# Side-chain recognition between a minibinder and a tetratricopeptide repeat protein

The target was a tetratricopeptide repeat protein from Lutimonas.

Target sequence: MKNLYTAFVMSLIGVSIFAQSSKEESIAIEKEIIRNAKRFGDQNVATYSMYKLISLEGENSTYKDSLTYIYFSSRKYASCFLMANEVLERDPRNQAILELKAISLESLGALDKSMETYSELFALSNNNYHGYNVAKLQLSMNKFEEAYTTIKKVETLNDTGKVQVTFTINQNHTQQVELLAAIPYLKGVIEEELKKIPEAKASYDKAIKIQPDFVLAKEKRDKLN

Starting binder sequence: MDQETKHIIEFAERVPDNPEIQLFVKSKEGKEYVREQVDKLRKKGSETYGKIADAVEKKVGKY

In silico complex, binder last:
């Protein structure tokens, strides 16, 4: 009786150890496949192996984080959004993933969801770029008083210093603008919508002082003369 | 017409030509988003907003 029970228990332990060892070998193989696929630039193979690793590692796999970035860089914004939600379920304060989610939602046209996500991110980070994006989305949704409150706060924040914002000048031309110039420009646009014309002039003048070649700021300013 | 209504109309118009938006509206979360937007339209209570809600549902529901 005791020997039969002991043999049964040891058999269950042996099966569990073997299954765990086989799983670890499969994980190592898939990681090697990813490394080789990346070396040869075969993202589809790497992605396939990342999904296999998620199945092997379970819900907390960091390959979900990796796939979120890959989908974003491939402009697969729905796939990015869906995978970002998987990551945020176990890591709800992940600012990098929140940012990818917010941008993906904006690109999909789900603007109120994007604004909610950027607002969550801004509350966590207190970052002037994140706040700029909140104000931009508020403006695009005609929430002018909210946008004004937000952009005034953003203007008081420490500069992260290294961000450029892309503006479309016309069908064939874009301009990279320093965030520090883009902030007073957006403030001026908001002030125009609120019929605060003297304030808008001052805000555009500030944008031009920071970046003298800022085409859209100069055009806006000139139209107010 | 308010800006929320303009945005959902523009969103719905992009669905036929945008595979990523099609994937989004097929998803559970995308279906919830569309339902929320349609519900907002119907809560406005006019025949005009009801027709817009119906058009959005029909256009998105093809996918």
């Amino acid at each position: 009786m005791k020997n039969l029970y002991t043999a049964f228990v040891m058999s269950l332990i042996g099966v569990s150890i073997f299954a765990q060892s086989s799983k670890e070998e499969s994980i190592a193989i898939e990681k090697e496949i990813i490394r080789n696929a990346k070396r040869f630039g075969d993202q589809n193979v790497a992605t396939y192996s990342m999904y296999k690793l998620i199945s092997l590692e379970g819900e907390n796999s960091t390959y979900k984080d990796s796939l979120t970035y890959i989908y974003f860089s491939s402009r697969k914004y729905a796939s990015c959004f869906l995978m970002a939600n998987e990551v945020l379920e176990r890591d709800p304060r992940n600012q990098a993933i929140l940012e990818l989610k917010a941008i993906s939602l904006e690109s999909l046209g789900a603007l109120d969801k994007s604004m909610e996500t950027y607002s969550e991110l801004f509350a966590l980070s207190n970052n002037n770029y994140h706040g700029y994006n909140v104000a931009k989305l508020q403006l695009s949704m005609n929430k002018f008083e909210e946008a004004y409150t937000t952009i005034k706060k953003v203007e008081t924040l420490n500069d992260t210093g290294k961000v450029q914002v892309t503006f479309t000048i016309n069908q064939n031309h874009t301009q990279q603008v320093e965030l520090l110039a883009a902030i007073p420009y957006l403030k001026g646009v908001i002030e125009e919508e609120l019929k605060k014309i003297p304030e808008a002039k001052a805000s555009y003048d500030k944008a031009i002082k920071i970046q003298p070649d800022f085409v859209l700021a100069k055009e806006k300013r000139d139209k107010l003369n | 017409m308010d800006q929320e209504t303009k945005h959902i109309i523009e969103f719905a118009e992009r669905v036929p030509d945008n595979p990523e938006i099609q994937l989004f509206v097929k998803s559970k979360e995308g279906k919830e988003y569309v339902r929320e937007q349609v519900d907002k339209l119907r809560k406005k209570g006019s025949e005009t907003y009801g027709k817009i809600a119906d058009a959005v549902e029909k256009k998105v529901g093809k996918y």

All structures and outcomes described here were computed predictions, and none was measured in a laboratory.

## The binder's second helix and adjoining loop

The first mutant, bearing methionine in place of Ser27, was predicted to stick to the target about as well as the parent sequence. Serine, in a loop of the binder, had only grazed the target's Leu82, whereas methionine lay against Ala78, Phe81 and Leu82. The added nonpolar contact brought no evident benefit, and serine was kept.

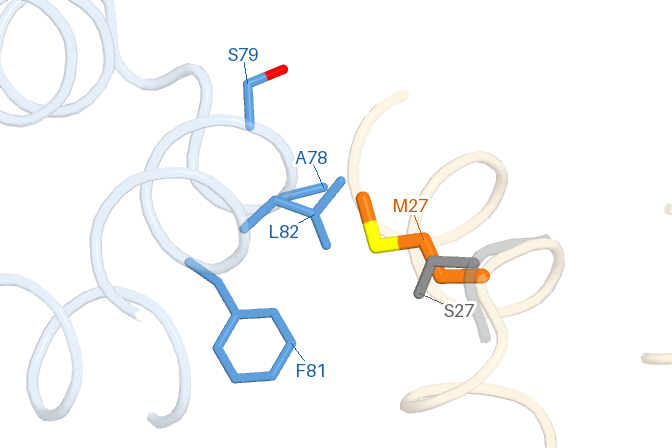
Methionine (orange) in place of Ser27 (gray), with the target's Ala78, Ser79, Phe81 and Leu82 in blue. The close-ups each come from a single predicted structure, whose polar contacts are dashed; the text counts only contacts that most of the models share.

With aspartate in place of Ser27, the computed affinity hardly moved. Aspartate rested on the target's Phe81 and Leu82. Elsewhere, the binder's Glu29 and Glu32 gained salt bridges to the target's Lys101 and Lys113, while its Glu4 approached the like-charged target Asp112. These effects may have offset one another, and the parent sequence stood.

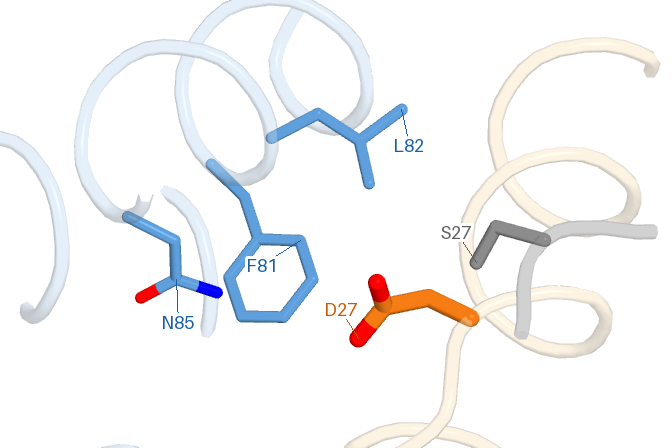
Aspartate in place of Ser27, beside the target's Phe81, Leu82 and Asn85.

The mutant with lysine in place of Glu20 seemed, in the prediction, to bind far less strongly than the parent sequence. Glutamate, on the second helix, had lain against the target's Lys76 and Ala78 and hydrogen-bonded to the backbone of Tyr77 and Ala78. The mutant could not be placed reliably on the target and was dropped. A carboxylate can accept hydrogen bonds from backbone amides and lysine's ammonium group cannot, which probably accounted for the loss.

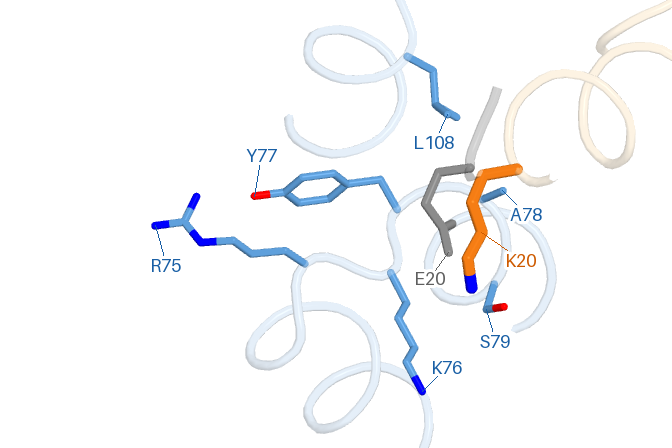
Lysine in place of Glu20, with the target's Arg75 to Ser79 and Leu108.

The mutant with tyrosine in place of Phe24 was expected to bind more tightly than the parent sequence. Either ring, projecting from the second helix, met the target's Phe81, Leu105, Leu108 and Ala110, a nonpolar patch suited to an aromatic side chain. The only new contact brought the binder's Glu4 near the like charge of the target's Asp112, so the contacts did not explain the gain. Tyr24 was carried forward.

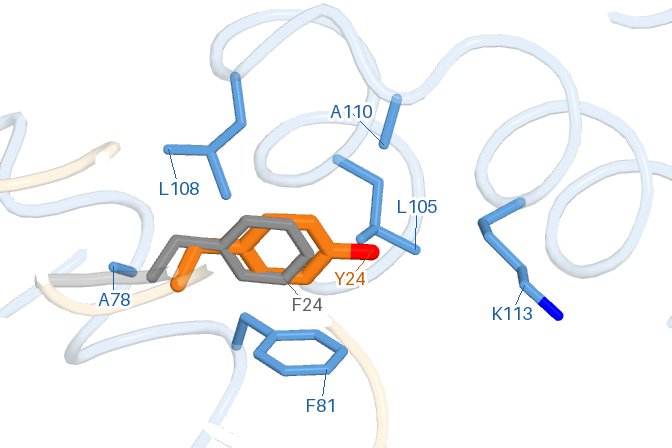
Tyrosine in place of Phe24, among the target's Phe81, Leu105, Leu108 and Ala110.

## The third helix and the start of the first

Modelling suggested that tryptophan in place of Tyr33 enhanced recognition of the target. Tyrosine, on the third helix, had touched the target's Ala110 and Lys113 and hydrogen-bonded to the backbone of Gly109. Tryptophan kept the packing but bonded to Asp112 instead, a pairing that plausibly suited its indole NH. The binder's Gln3 also reached the target's Met141, and its Glu4 no longer lay close to target Asp112. Trp33 joined the parent sequence.

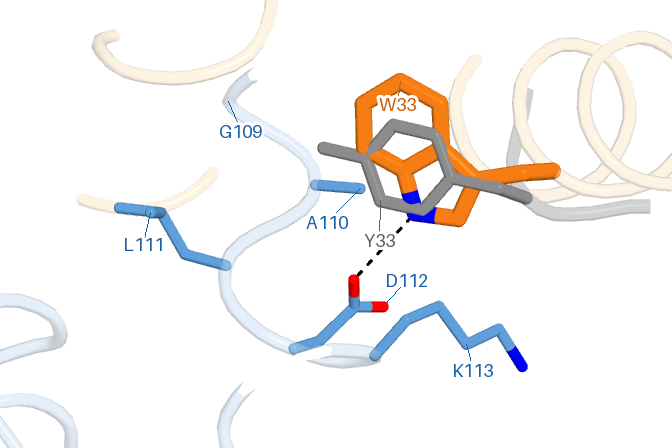
Tryptophan in place of Tyr33, alongside the target's Gly109 to Lys113.

A binder bearing both tryptophan in place of Gln3 and phenylalanine in place of Tyr24 was predicted to stick better than the parent sequence. On the first helix, tryptophan retained glutamine's contact with the target's Met141 and Asn142 but gave up its hydrogen bond to the Ser140 backbone. The restored Phe24 met the target's Phe81, Leu108 and Ala110 but no longer Leu105. Among other shifts, the binder's His7 left target Met141 and bonded to the Gly109 backbone. Neither substitution could be credited alone, and both were carried forward.

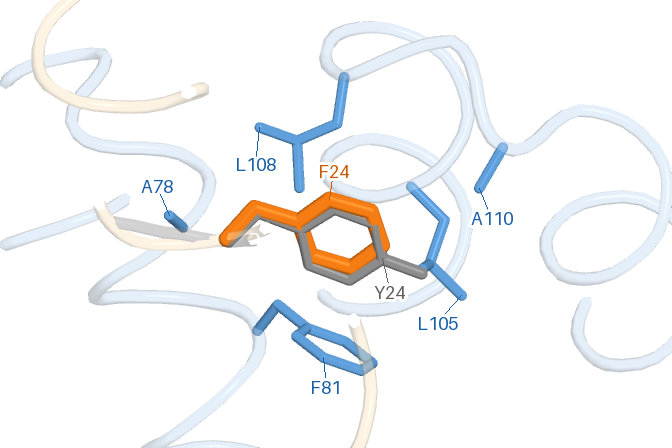
Phenylalanine in place of Tyr24, among the target's Phe81, Leu105, Leu108 and Ala110.

With tyrosine in place of Trp3 and alanine in place of Gly50, the computed affinity moved downward. Tyrosine still touched the target's Met141 and Asn142, and it added packing and a backbone hydrogen bond at Ser140. Position 50, on the binder's fourth helix, made no lasting contact with the target as either residue. The contacts offered no clear reason for the decline, and the pair was set aside.

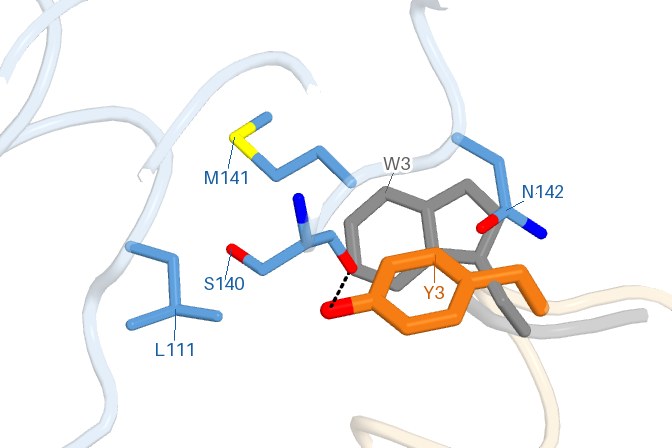
Tyrosine in place of Trp3 in the double mutant, near the target's Leu111, Ser140, Met141 and Asn142.

The mutant with only tyrosine in place of Trp3 appeared in the model to bind less strongly than the parent sequence. Here the ring lay against the target's Ser140 and Met141 and lost touch with Asn142. Tyrosine was thus enough to cause a decline without Ala50, although the missing Asn142 contact could not explain both mutants. Trp3 stayed.

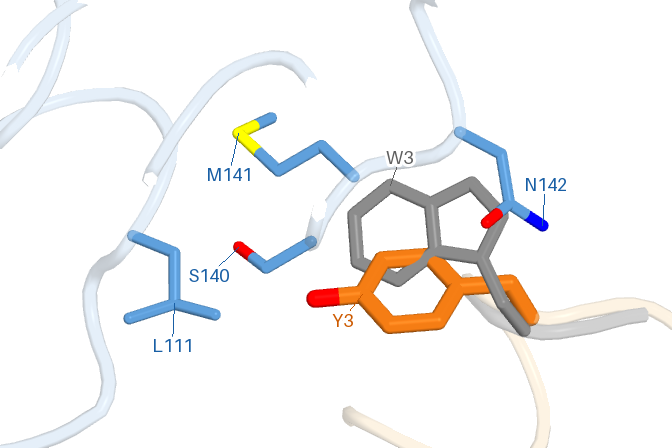
Tyrosine alone in place of Trp3, near the target's Leu111, Ser140, Met141 and Asn142.

The mutant with isoleucine in place of Trp3 was expected to bind more tightly than the parent sequence. Isoleucine met the same target residues, Met141 and Asn142. The binder's His7 returned to target Met141, while at target Gly109 the binder's Phe11 regained contact and His7 and Trp33 lost it. A compact aliphatic group perhaps fitted beside the methionine better than either aromatic ring. Ile3 was adopted.

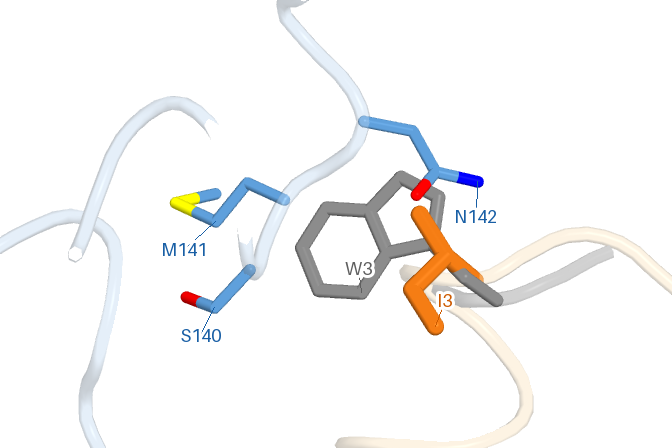
Isoleucine in place of Trp3, beside the target's Ser140, Met141 and Asn142.

## The nonpolar faces of the helices

Modelling suggested that asparagine in place of Phe11, together with tyrosine in place of Leu23, severely hindered recognition. Phe11, on the first helix, had covered the target's Leu108 and Gly109, and Leu23, on the second, had rested on Ala78, Ser79 and Leu82. No dependable bound arrangement emerged for the mutant, which was discarded. Lost nonpolar surface at position 11 or crowding at position 23 could have been responsible, but the two were not separated.

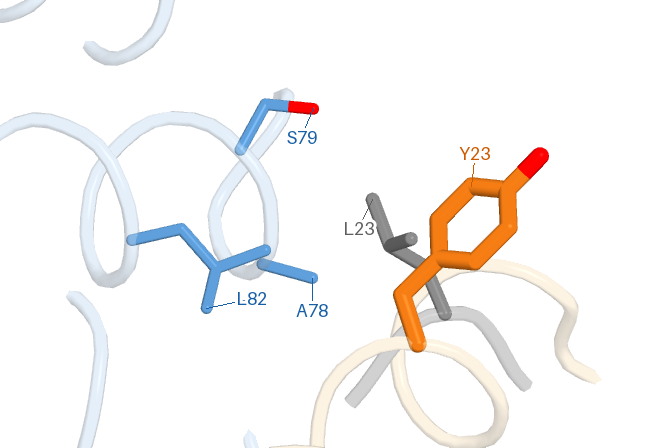
Tyrosine in place of Leu23, with the target's Ala78, Ser79 and Leu82.

The binder bearing glutamine in place of Trp33 was predicted to stick far worse than the parent sequence. Tryptophan had lain against the target's Ala110 and Lys113 while bonding to Asp112; with glutamine, the binder's position on the target became uncertain. Since glutamine can also donate a hydrogen bond, the broad ring was probably what was missed. The substitution was not kept.

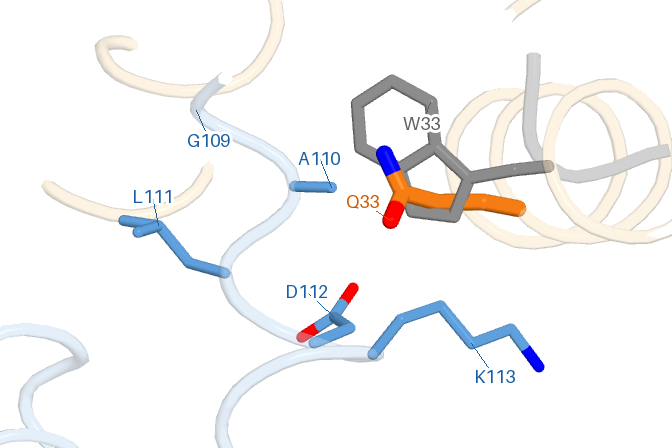
Glutamine in place of Trp33, with the target's Gly109 to Lys113.

With tyrosine in place of Trp33, the computed affinity fell. Tyrosine preserved the packing against the target's Ala110 and Lys113 but lacked the bond to Asp112. The decline was milder than with glutamine and agreed with the earlier comparison of these two rings, suggesting that aromatic packing provided a base to which the indole's hydrogen bond added. Trp33 remained.

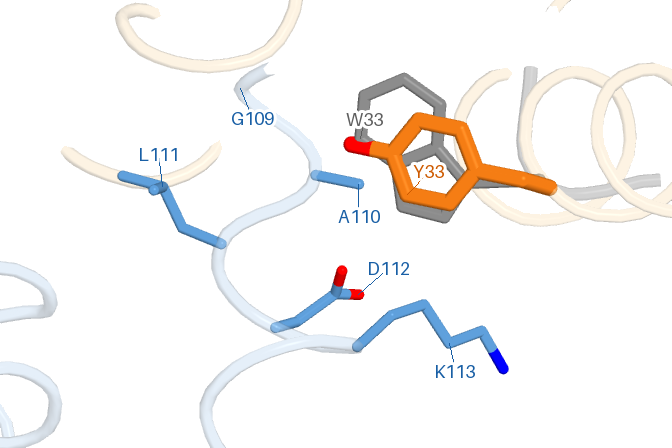
Tyrosine in place of Trp33, alongside the target's Gly109 to Lys113.

The mutant with leucine in place of Phe24 and methionine in place of Glu36 seemed, by prediction, to bind less strongly than the parent sequence. Leucine reached the target's Phe81 and Leu108, as phenylalanine had. Glu36, on the third helix, had formed a salt bridge with the target's Lys113 while lying near the like-charged Asp112, whereas methionine found no consistent partner. Either the smaller side chain at position 24 or the lost ion pair might have mattered, and neither substitution was retained.

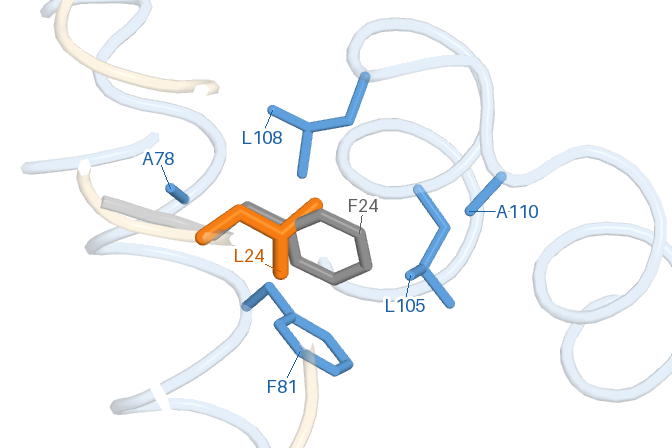
Leucine in place of Phe24, among the target's Phe81, Leu105, Leu108 and Ala110.

## The target's backbone around Ala78 and Ser107

The mutant with alanine in place of Glu20 was expected to bind far less tightly than the parent sequence. In that parent, glutamate lay against the target's Lys76 and Ala78 and hydrogen-bonded to the backbone of Tyr77, Ala78 and Ser79. Alanine merely brushed Ala78 and Leu108, and the binder's Leu23 lost contact with target Leu82. Tyr77 to Ser79 begin a target helix, where backbone amides typically lack partners, so the carboxylate probably served as a cap. A methyl group cannot do so, and Glu20 was kept.

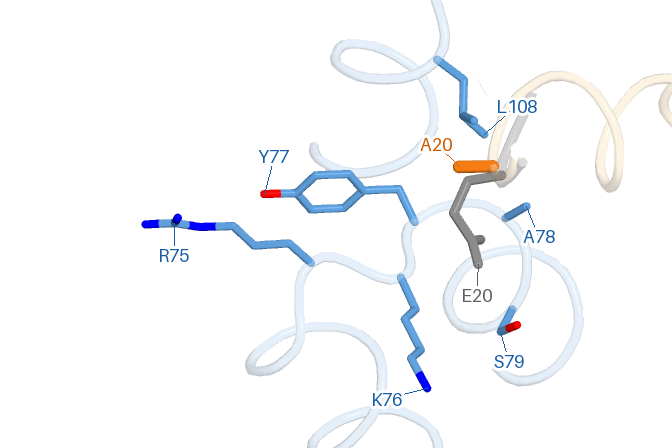
Alanine in place of Glu20, with the target's Arg75 to Ser79 and Leu108.

The model indicated that leucine in place of Glu20 greatly impaired recognition. The mutant had no trustworthy placement on the target and was dropped. Leucine offered bulk similar to glutamate's but nothing to accept hydrogen bonds, which implied that filling the space beside the target's Lys76 and Ala78 was insufficient.

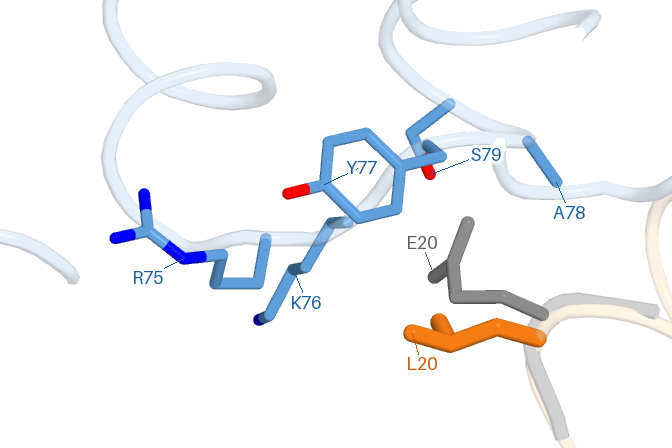
Leucine in place of Glu20, with the target's Arg75 to Ser79.

The binder bearing histidine in place of Arg14 was predicted to stick less well than the parent sequence. Arginine had extended from the first helix to hydrogen-bond with the backbone of the target's Ser107, whereas histidine made no persistent contact. The shorter side chain probably could not span the gap, and Arg14 stayed.

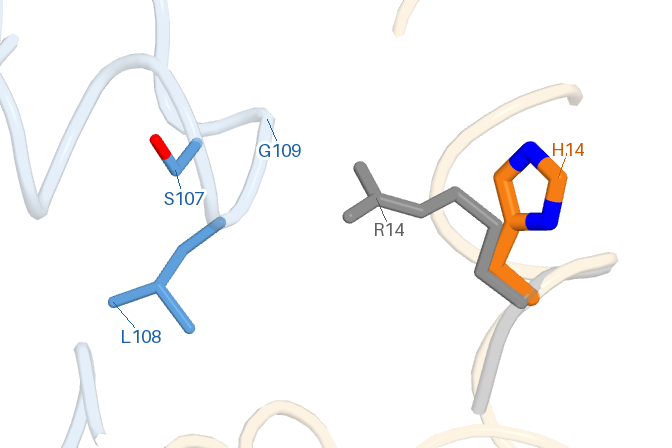
Histidine in place of Arg14, with the target's Ser107, Leu108 and Gly109.

With tyrosine in place of Glu20, the computed affinity dropped steeply. Tyrosine touched only the target's Lys76 and made none of the backbone hydrogen bonds to Tyr77, Ala78 and Ser79. Its neutral hydroxyl was apparently no replacement for a carboxylate, in keeping with the results for lysine, alanine and leucine. The parent sequence was unchanged.

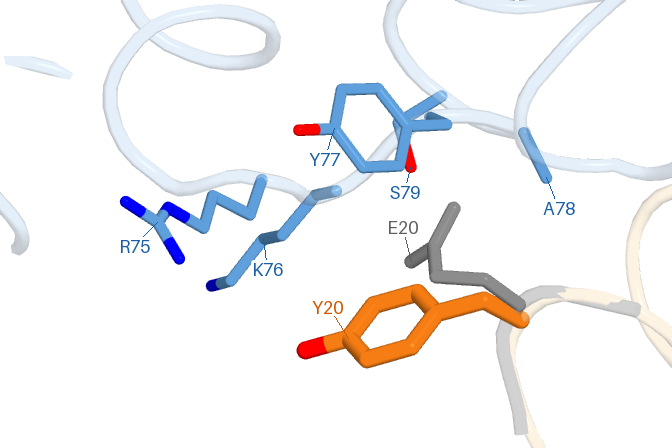
Tyrosine in place of Glu20, with the target's Arg75 to Ser79.

## The interface as a whole

The best design differed from the start only by isoleucine in place of Gln3 and tryptophan in place of Tyr33. It was predicted to bind far better than the starting binder, and its interface was modelled with confidence.

Final binder sequence: MDIETKHIIEFAERVPDNPEIQLFVKSKEGKEWVREQVDKLRKKGSETYGKIADAVEKKVGKY

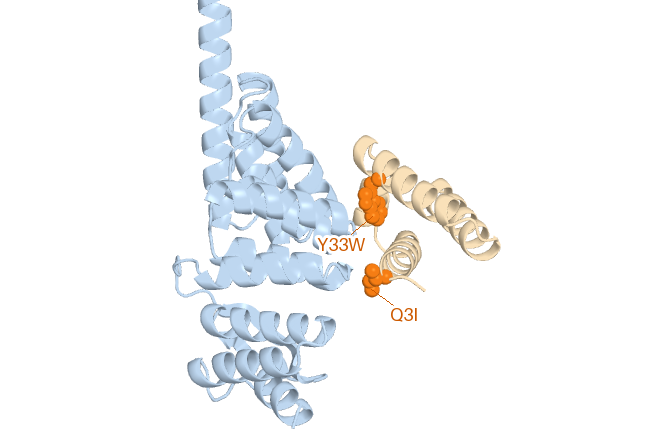
The final complex, with the target in pale blue, the binder in pale orange and the changed side chains, Ile3 and Trp33, as orange spheres.

The predictions strongly favored glutamate at binder position 20, facing the target's backbone from Tyr77 to Ser79. At position 33 they favored tryptophan, which combined packing against the target's Ala110 and Lys113 with a hydrogen bond to Asp112. They preferred compact, nonpolar isoleucine to the aromatic rings tried at position 3, and a long hydrogen-bond donor, arginine, at position 14. An aromatic ring suited position 24, where tyrosine outdid phenylalanine in the only isolated comparison, although the final design carried phenylalanine. Support for the binder's nonpolar Phe11 and Leu23 and its salt-bridging Glu36 came only from their contacts and from paired substitutions.

The predictions weighed most heavily against removing the carboxylate at position 20, exchanging the ring at position 33 for glutamine, and combining asparagine at 11 with tyrosine at 23. They gave no reward for extra contact at loop position 27.